Mutating a minibinder against RecX

The target was the regulatory protein RecX from Microbacterium, possibly a single domain of it. All structures and binding outcomes here were computed, and none was measured.

Target sequence: MASGRRTRVLAPVEVGSSSDERAGEAGDVRPSDEPSAEQVRDDAEAVLLRKLRSRSLSLSEARTVLRGVEGVDEIVCDEIIDRFVDLGYLDDATFAEQLVMSAMDKRAEGRRAVAETLRKRGIPRDVAEAALATLPDDDAERALDFARSKIRGVQGAEYDAALRRLSGQLARRGYPSSVALTAARTALSEAGIGRSRSSARPASGVRFTPDD

Starting design: QYNNYEKLEKIKEKFEEIMKEFFKEFKSSLKGLDPKEYYKYQYKFRIYLIDFHILLLKLRRKAQ

The 64-residue binder laid two helices against a mostly helical site. From its first helix, Lys12 and Lys20 formed salt bridges with target Glu45 and Asp86. Along its second, Ile47, Ile50 and Ile54 covered the patch around target Leu49 and Arg53, while Arg60 and Arg61 paired with target Asp42 and Asp43. This design was the first template, meaning the best design so far, on which each variant was built.

1. In predicted binding, p.Glu16Arg with p.Arg46Ser and p.His53Phe was a large step backward from the template. Binder Glu16 had rested against target Leu87, Arg46 had hydrogen-bonded to the backbone of target Tyr89, and His53 to target Glu45 and Tyr89. Phenylalanine cannot make histidine's bonds, which may have mattered, but the variant could not be placed reliably and no single mutation could be blamed.

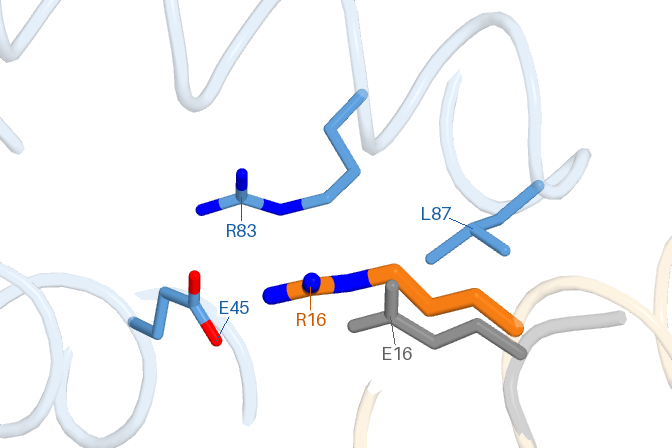
Binder p.Glu16Arg, overlaid on the template's pose near target Glu45, Arg83 and Leu87, with the old side chain gray, the new one orange and target residues blue. The close-ups each come from a single predicted structure, whose polar contacts are dashed; a bond that most other predictions lack is treated as absent in the text.

2. After p.Phe15Ala, the binder was expected to bind as before, and the template was kept. The ring had only grazed target Tyr89, and alanine made no lasting contact, suggesting that bulk here contributed little.

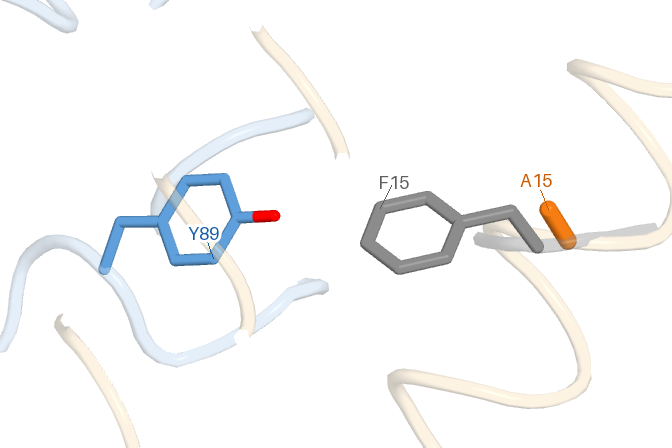
Binder p.Phe15Ala beside target Tyr89.

3. The variant carrying p.Glu16Met, p.Arg46Gln and p.Gln64His showed essentially no change in computed affinity and was set aside. Binder Met16 removed a negative charge near target Glu45 and lay against target Arg83 and Leu87. Binder Gln46 and His64 preserved the hydrogen bonds to the target's Tyr89 backbone and Gln39, perhaps explaining their tolerance.

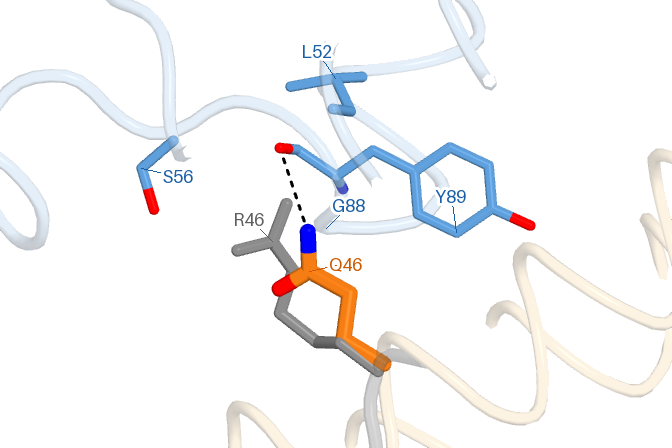
Binder p.Arg46Gln among target Leu52, Ser56, Gly88 and Tyr89.

4. With p.Met19Asn, the modelled binder held the target about as firmly, so the template stood. Methionine had leaned on target Leu87 and Tyr89; asparagine still touched the first and hydrogen-bonded to the second. Binder Arg46 lost its own bond to that tyrosine's backbone, possibly offsetting the new one.

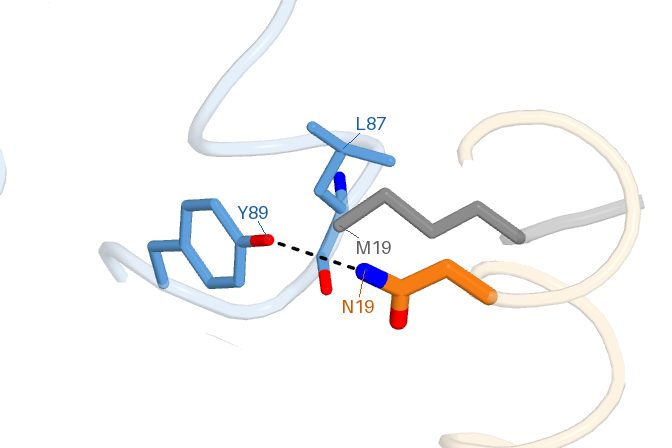
Binder p.Met19Asn beside target Leu87 and Tyr89.

5. Relative to the template, p.Ile47Leu was predicted to bind about the same and was not adopted. Both side chains rested on target Arg53, which apparently accepted either shape of hydrophobic partner.

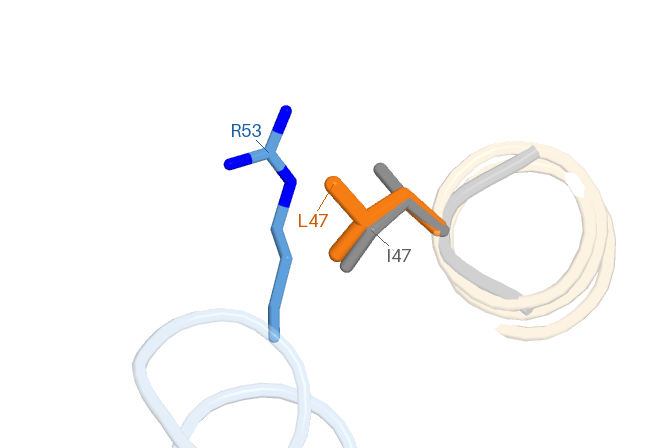
Binder p.Ile47Leu at target Arg53, with the old binder overlaid on the new pose.

6. In predicted binding, p.Asp51Phe with p.Ile54Tyr and p.Lys58Leu was neither a gain nor a loss, leaving the template unchanged. Binder Phe51 stayed against target Arg53 but gave up aspartate's salt bridge, while binder Tyr54 reached beyond target Leu49 to Ala46 and Arg50. Binder position 58 lost only a glancing contact with target Arg50. Broader packing may have compensated for the missing charge pair.

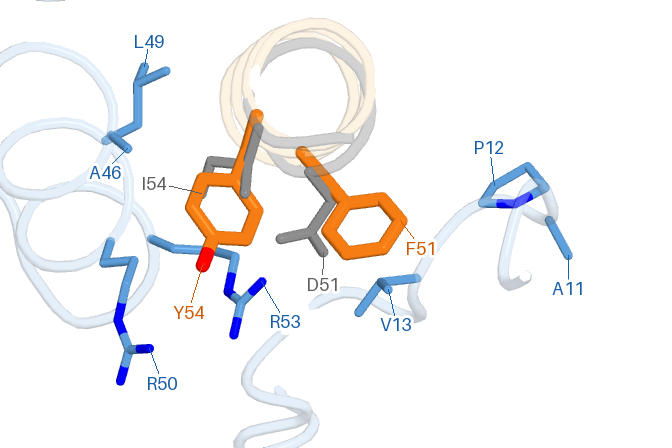
Binder p.Ile54Tyr and p.Asp51Phe near target Ala46, Leu49, Arg50 and Arg53, with the old binder overlaid on the new pose.

7. After p.Gln64Met, binding was expected to stay much as it was, and glutamine was retained. Methionine still touched target Gln39 but lost the hydrogen bond to it. An exposed bond at the end of a chain competes with water and was probably worth little.

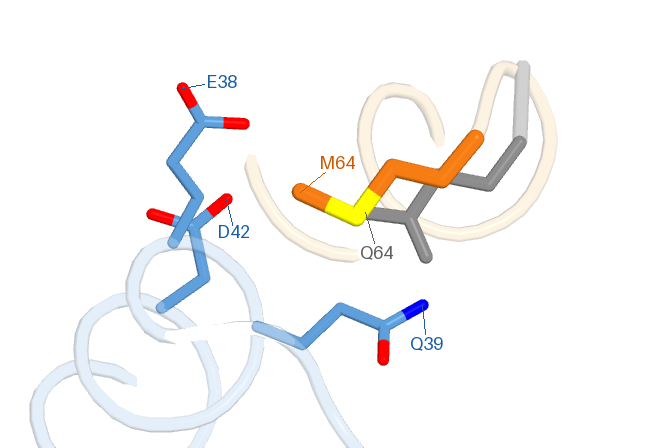
Binder p.Gln64Met near target Glu38, Gln39 and Asp42.

8. The variant combining p.Lys12Asn, p.Phe15Pro and p.Tyr39His showed a loss in computed affinity. Binder Asn12 lost the salt bridge to target Glu45, and binder Pro15, which made no stable contact, put a helix breaker in the first helix. Binder His39 kept tyrosine's contacts with target Thr94, Glu97 and Met101, but not Gln98. The lost charge and the proline were both plausible causes, though neither was isolated.

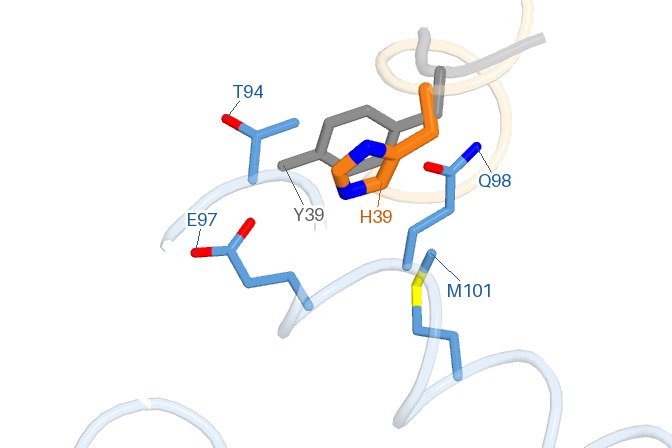
Binder p.Tyr39His among target Thr94, Glu97, Gln98 and Met101.

9. With p.Glu16Asp, p.Lys20His and p.Ile47Trp, the modelled binder held the target far less firmly. Binder Asp16 still met target Leu87, but binder His20 lost the salt bridge to target Asp86 and only brushed that surface. Binder Trp47 stayed on target Arg53 and added a hydrogen bond to its backbone. The missing bridge or tryptophan's bulk may have hurt, but the contacts did not explain so large a drop.

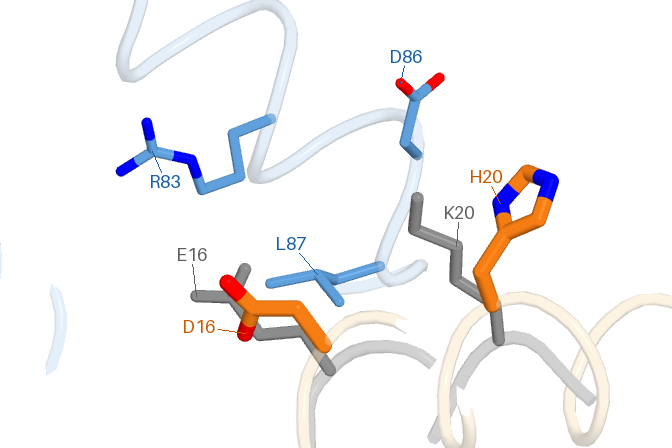
Binder p.Glu16Asp and p.Lys20His facing target Arg83, Asp86 and Leu87.

10. Relative to the template, p.His53Met was predicted to bind worse. Methionine preserved the contact with target Leu49 but lost the hydrogen bonds to target Glu45 and Tyr89. Because this mutation came alone, it suggested that filling the space was insufficient and that histidine's polar ring mattered.

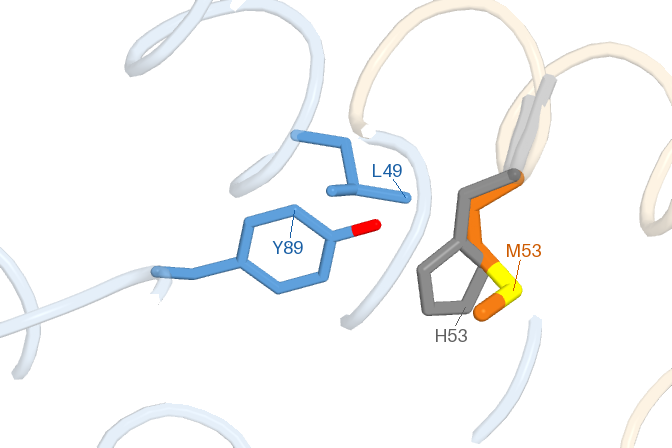
Binder p.His53Met near target Leu49 and Tyr89, with the old binder overlaid on the new pose.

11. In predicted binding, p.Pro35Lys was an improvement, and this variant became the template. Proline had scarcely reached target Met101, whereas lysine's long side chain lay against it. Elsewhere, binder Leu49 and His53 gained packing against target Tyr89, and His53 against target Phe84, while binder Met19 and Lys20 drew away from target Leu87. The gain may have come from the added reach or from a second helix that settled differently without proline.

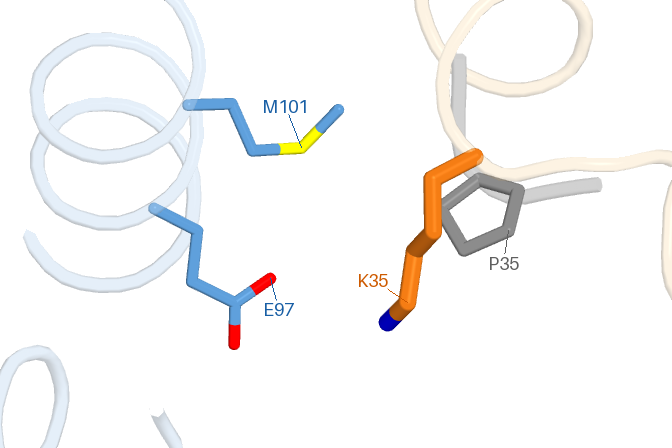
Binder p.Pro35Lys beside target Glu97 and Met101.

12. After p.Tyr39Leu, p.Leu57Glu and p.Arg60Trp, the binder was expected to bind far more loosely. Binder Leu39 lost the hydrogen bond to target Glu97, Glu57 lost leucine's seat on target Asp42, Glu45 and Ala46, and Trp60 traded the salt bridge with target Asp42 for contact with target Arg5. The pose shifted, and binder Lys12 lost its bridge too. Adding an acid and removing a base beside this acidic patch probably contributed.

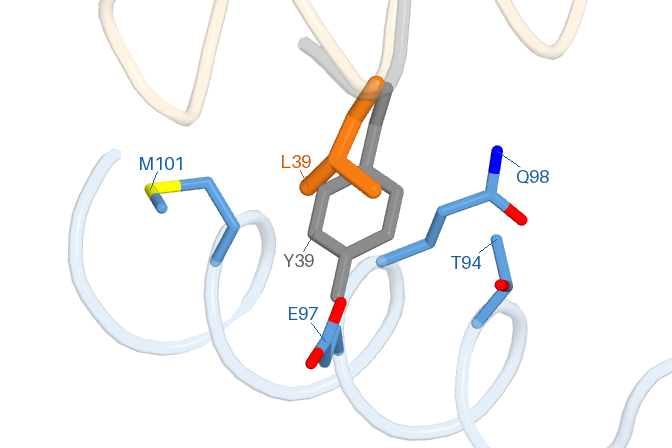
Binder p.Tyr39Leu among target Thr94, Glu97, Gln98 and Met101, with the old binder overlaid on the new pose.

13. The variant with p.Phe23Tyr, p.Tyr39Phe and p.Ile54Met showed no real change in computed affinity and was not carried forward. Binder Tyr23 added target Leu87 to its contact with Gly88, and binder Met54 remained on target Leu49. Binder Phe39 kept the ring's neighbours without the hydrogen bond to target Glu97, so the hydroxyl seemed dispensable, at least in this combination.

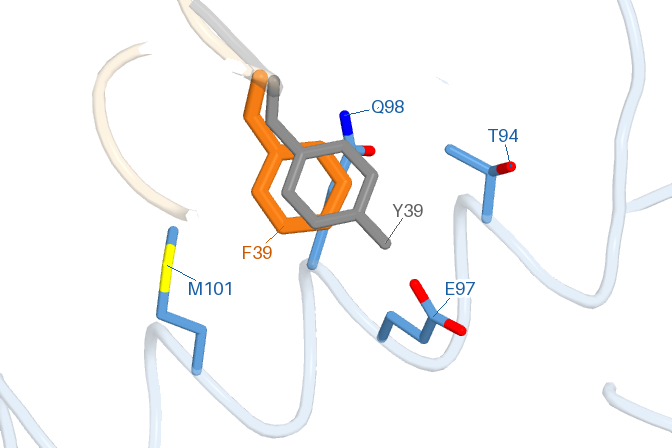
Binder p.Tyr39Phe among target Thr94, Glu97, Gln98 and Met101, with the old binder overlaid on the new pose.

14. With p.Tyr39Phe, p.Arg46Asp and p.Leu57Met, the modelled binder held the target much less firmly. In this template, binder Arg46 had hydrogen-bonded to target Ser56 and lain against target Tyr89; aspartate did neither. Binder Met57 kept target Asp42 and Glu45 but lost Ala46. Since binder Phe39 sat as it had in variant 13, suspicion fell on the other two mutations, especially the short, acidic Asp46.

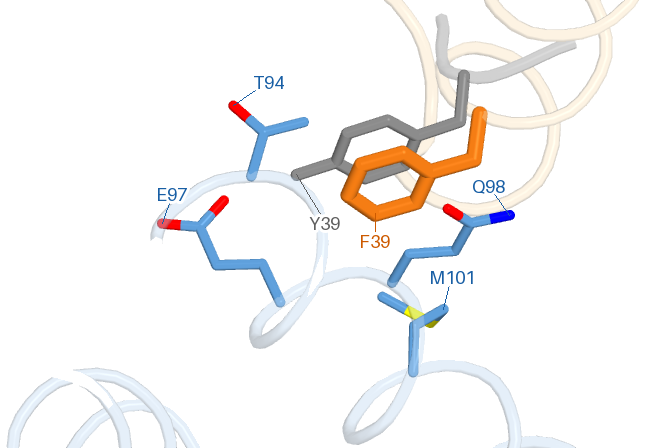
Binder p.Tyr39Phe facing target Thr94, Glu97, Gln98 and Met101.

15. Relative to the template, p.Lys12Glu was predicted to bind far worse. The salt bridge to target Glu45 vanished, and glutamate found no stable partner, even though target Arg83 had been nearby. The binder shifted, and its His53 also lost the hydrogen bond to target Glu45. Repulsion from this single charge reversal probably disturbed the surrounding polar network.

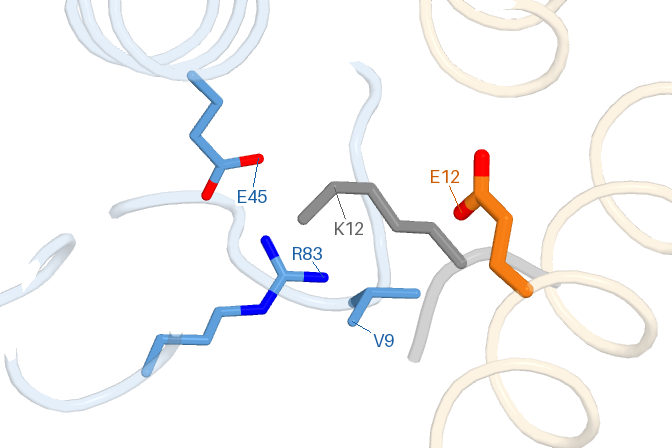
Binder p.Lys12Glu with target Val9, Glu45 and Arg83.

16. In predicted binding, p.Tyr43Asn was neither a gain nor a loss, and the template stayed. Tyrosine had skimmed target Arg53, while asparagine hydrogen-bonded to target Gln98. The new bond may only have repaid the cost of displacing water.

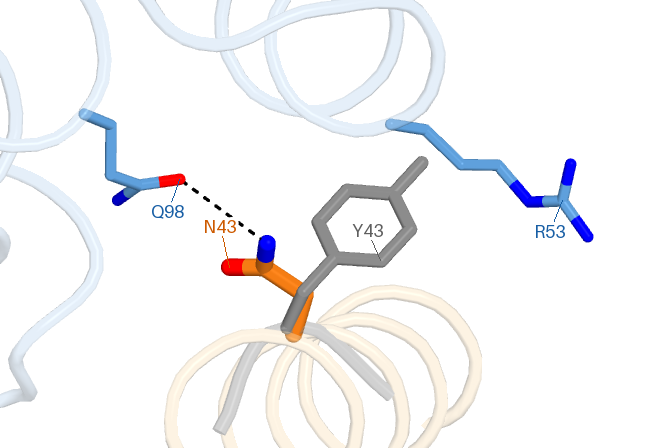
Binder p.Tyr43Asn with target Arg53 and Gln98.

17. After p.Glu9Ser, p.Arg46Lys and p.Arg60Lys, the binder was expected to bind tighter, and all three entered the template. Binder Glu9 had lacked a regular partner, whereas Ser9 hydrogen-bonded to target Glu38. Binder Lys60 kept the salt bridge to target Asp42 and added one to Glu38. Binder Lys46 lost the bond to target Ser56 but remained on target Tyr89. A better match to the acidic patch was a plausible reason, though no mutation could be credited alone.

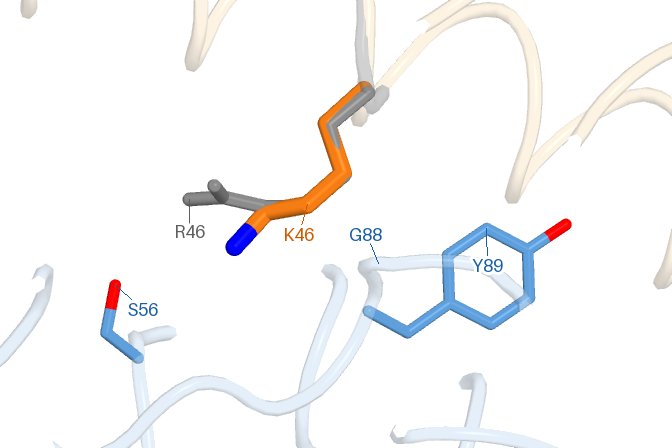
Binder p.Arg46Lys near target Ser56, Gly88 and Tyr89.

18. The p.Ile47Leu variant, built this time on the updated template, showed no appreciable change in computed affinity and was not kept. As in variant 5, leucine simply took over isoleucine's contact with target Arg53.

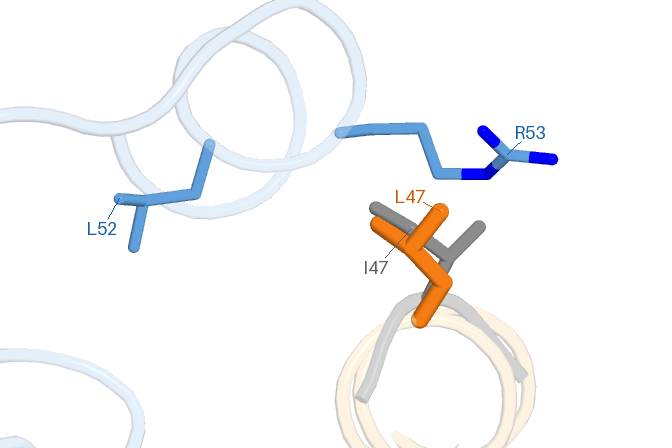
Binder p.Ile47Leu beside target Leu52 and Arg53.

The best design overall was variant 17, carrying p.Glu9Ser, p.Pro35Lys, p.Arg46Lys and p.Arg60Lys. It was predicted to bind better than the starting design, and its interface was modelled with confidence.

Final design: QYNNYEKLSKIKEKFEEIMKEFFKEFKSSLKGLDKKEYYKYQYKFKIYLIDFHILLLKLKRKAQ

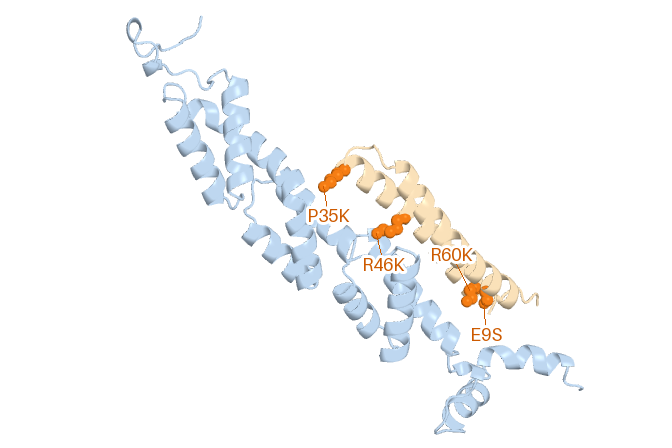
The final complex, with the target pale blue, the binder pale orange and the side chains that differ from the start as orange spheres.

Against this target, the predictions favored positive charges and hydrogen-bond donors facing its Glu38, Asp42, Asp43 and Glu45. Binder Lys12 and His53 had the clearest support, from single mutations, with Ser9, Lys60 and Arg61 also serving that patch. In the middle, the binder's hydrophobic Ile50 and Ile54 covered target Leu49, and its Leu57 sat on target Ala46. Farther along, the predictions favored lysine over proline at binder position 35, beside target Met101. They were also consistent with an aromatic ring at binder position 39 and a long, basic or neutral polar side chain at 46, against target Tyr89.

The predictions argued most directly against an acid at binder position 12 and against removing the hydrogen bonds of binder His53. Acids at binder positions 46 or 57, proline at 15 and loss of the positive charge at 20 or 60 also warranted caution, although each appeared only alongside other mutations. Modest exchanges at position 47, and those tried singly at 15, 19, 43 and 64, left predicted binding about where it was.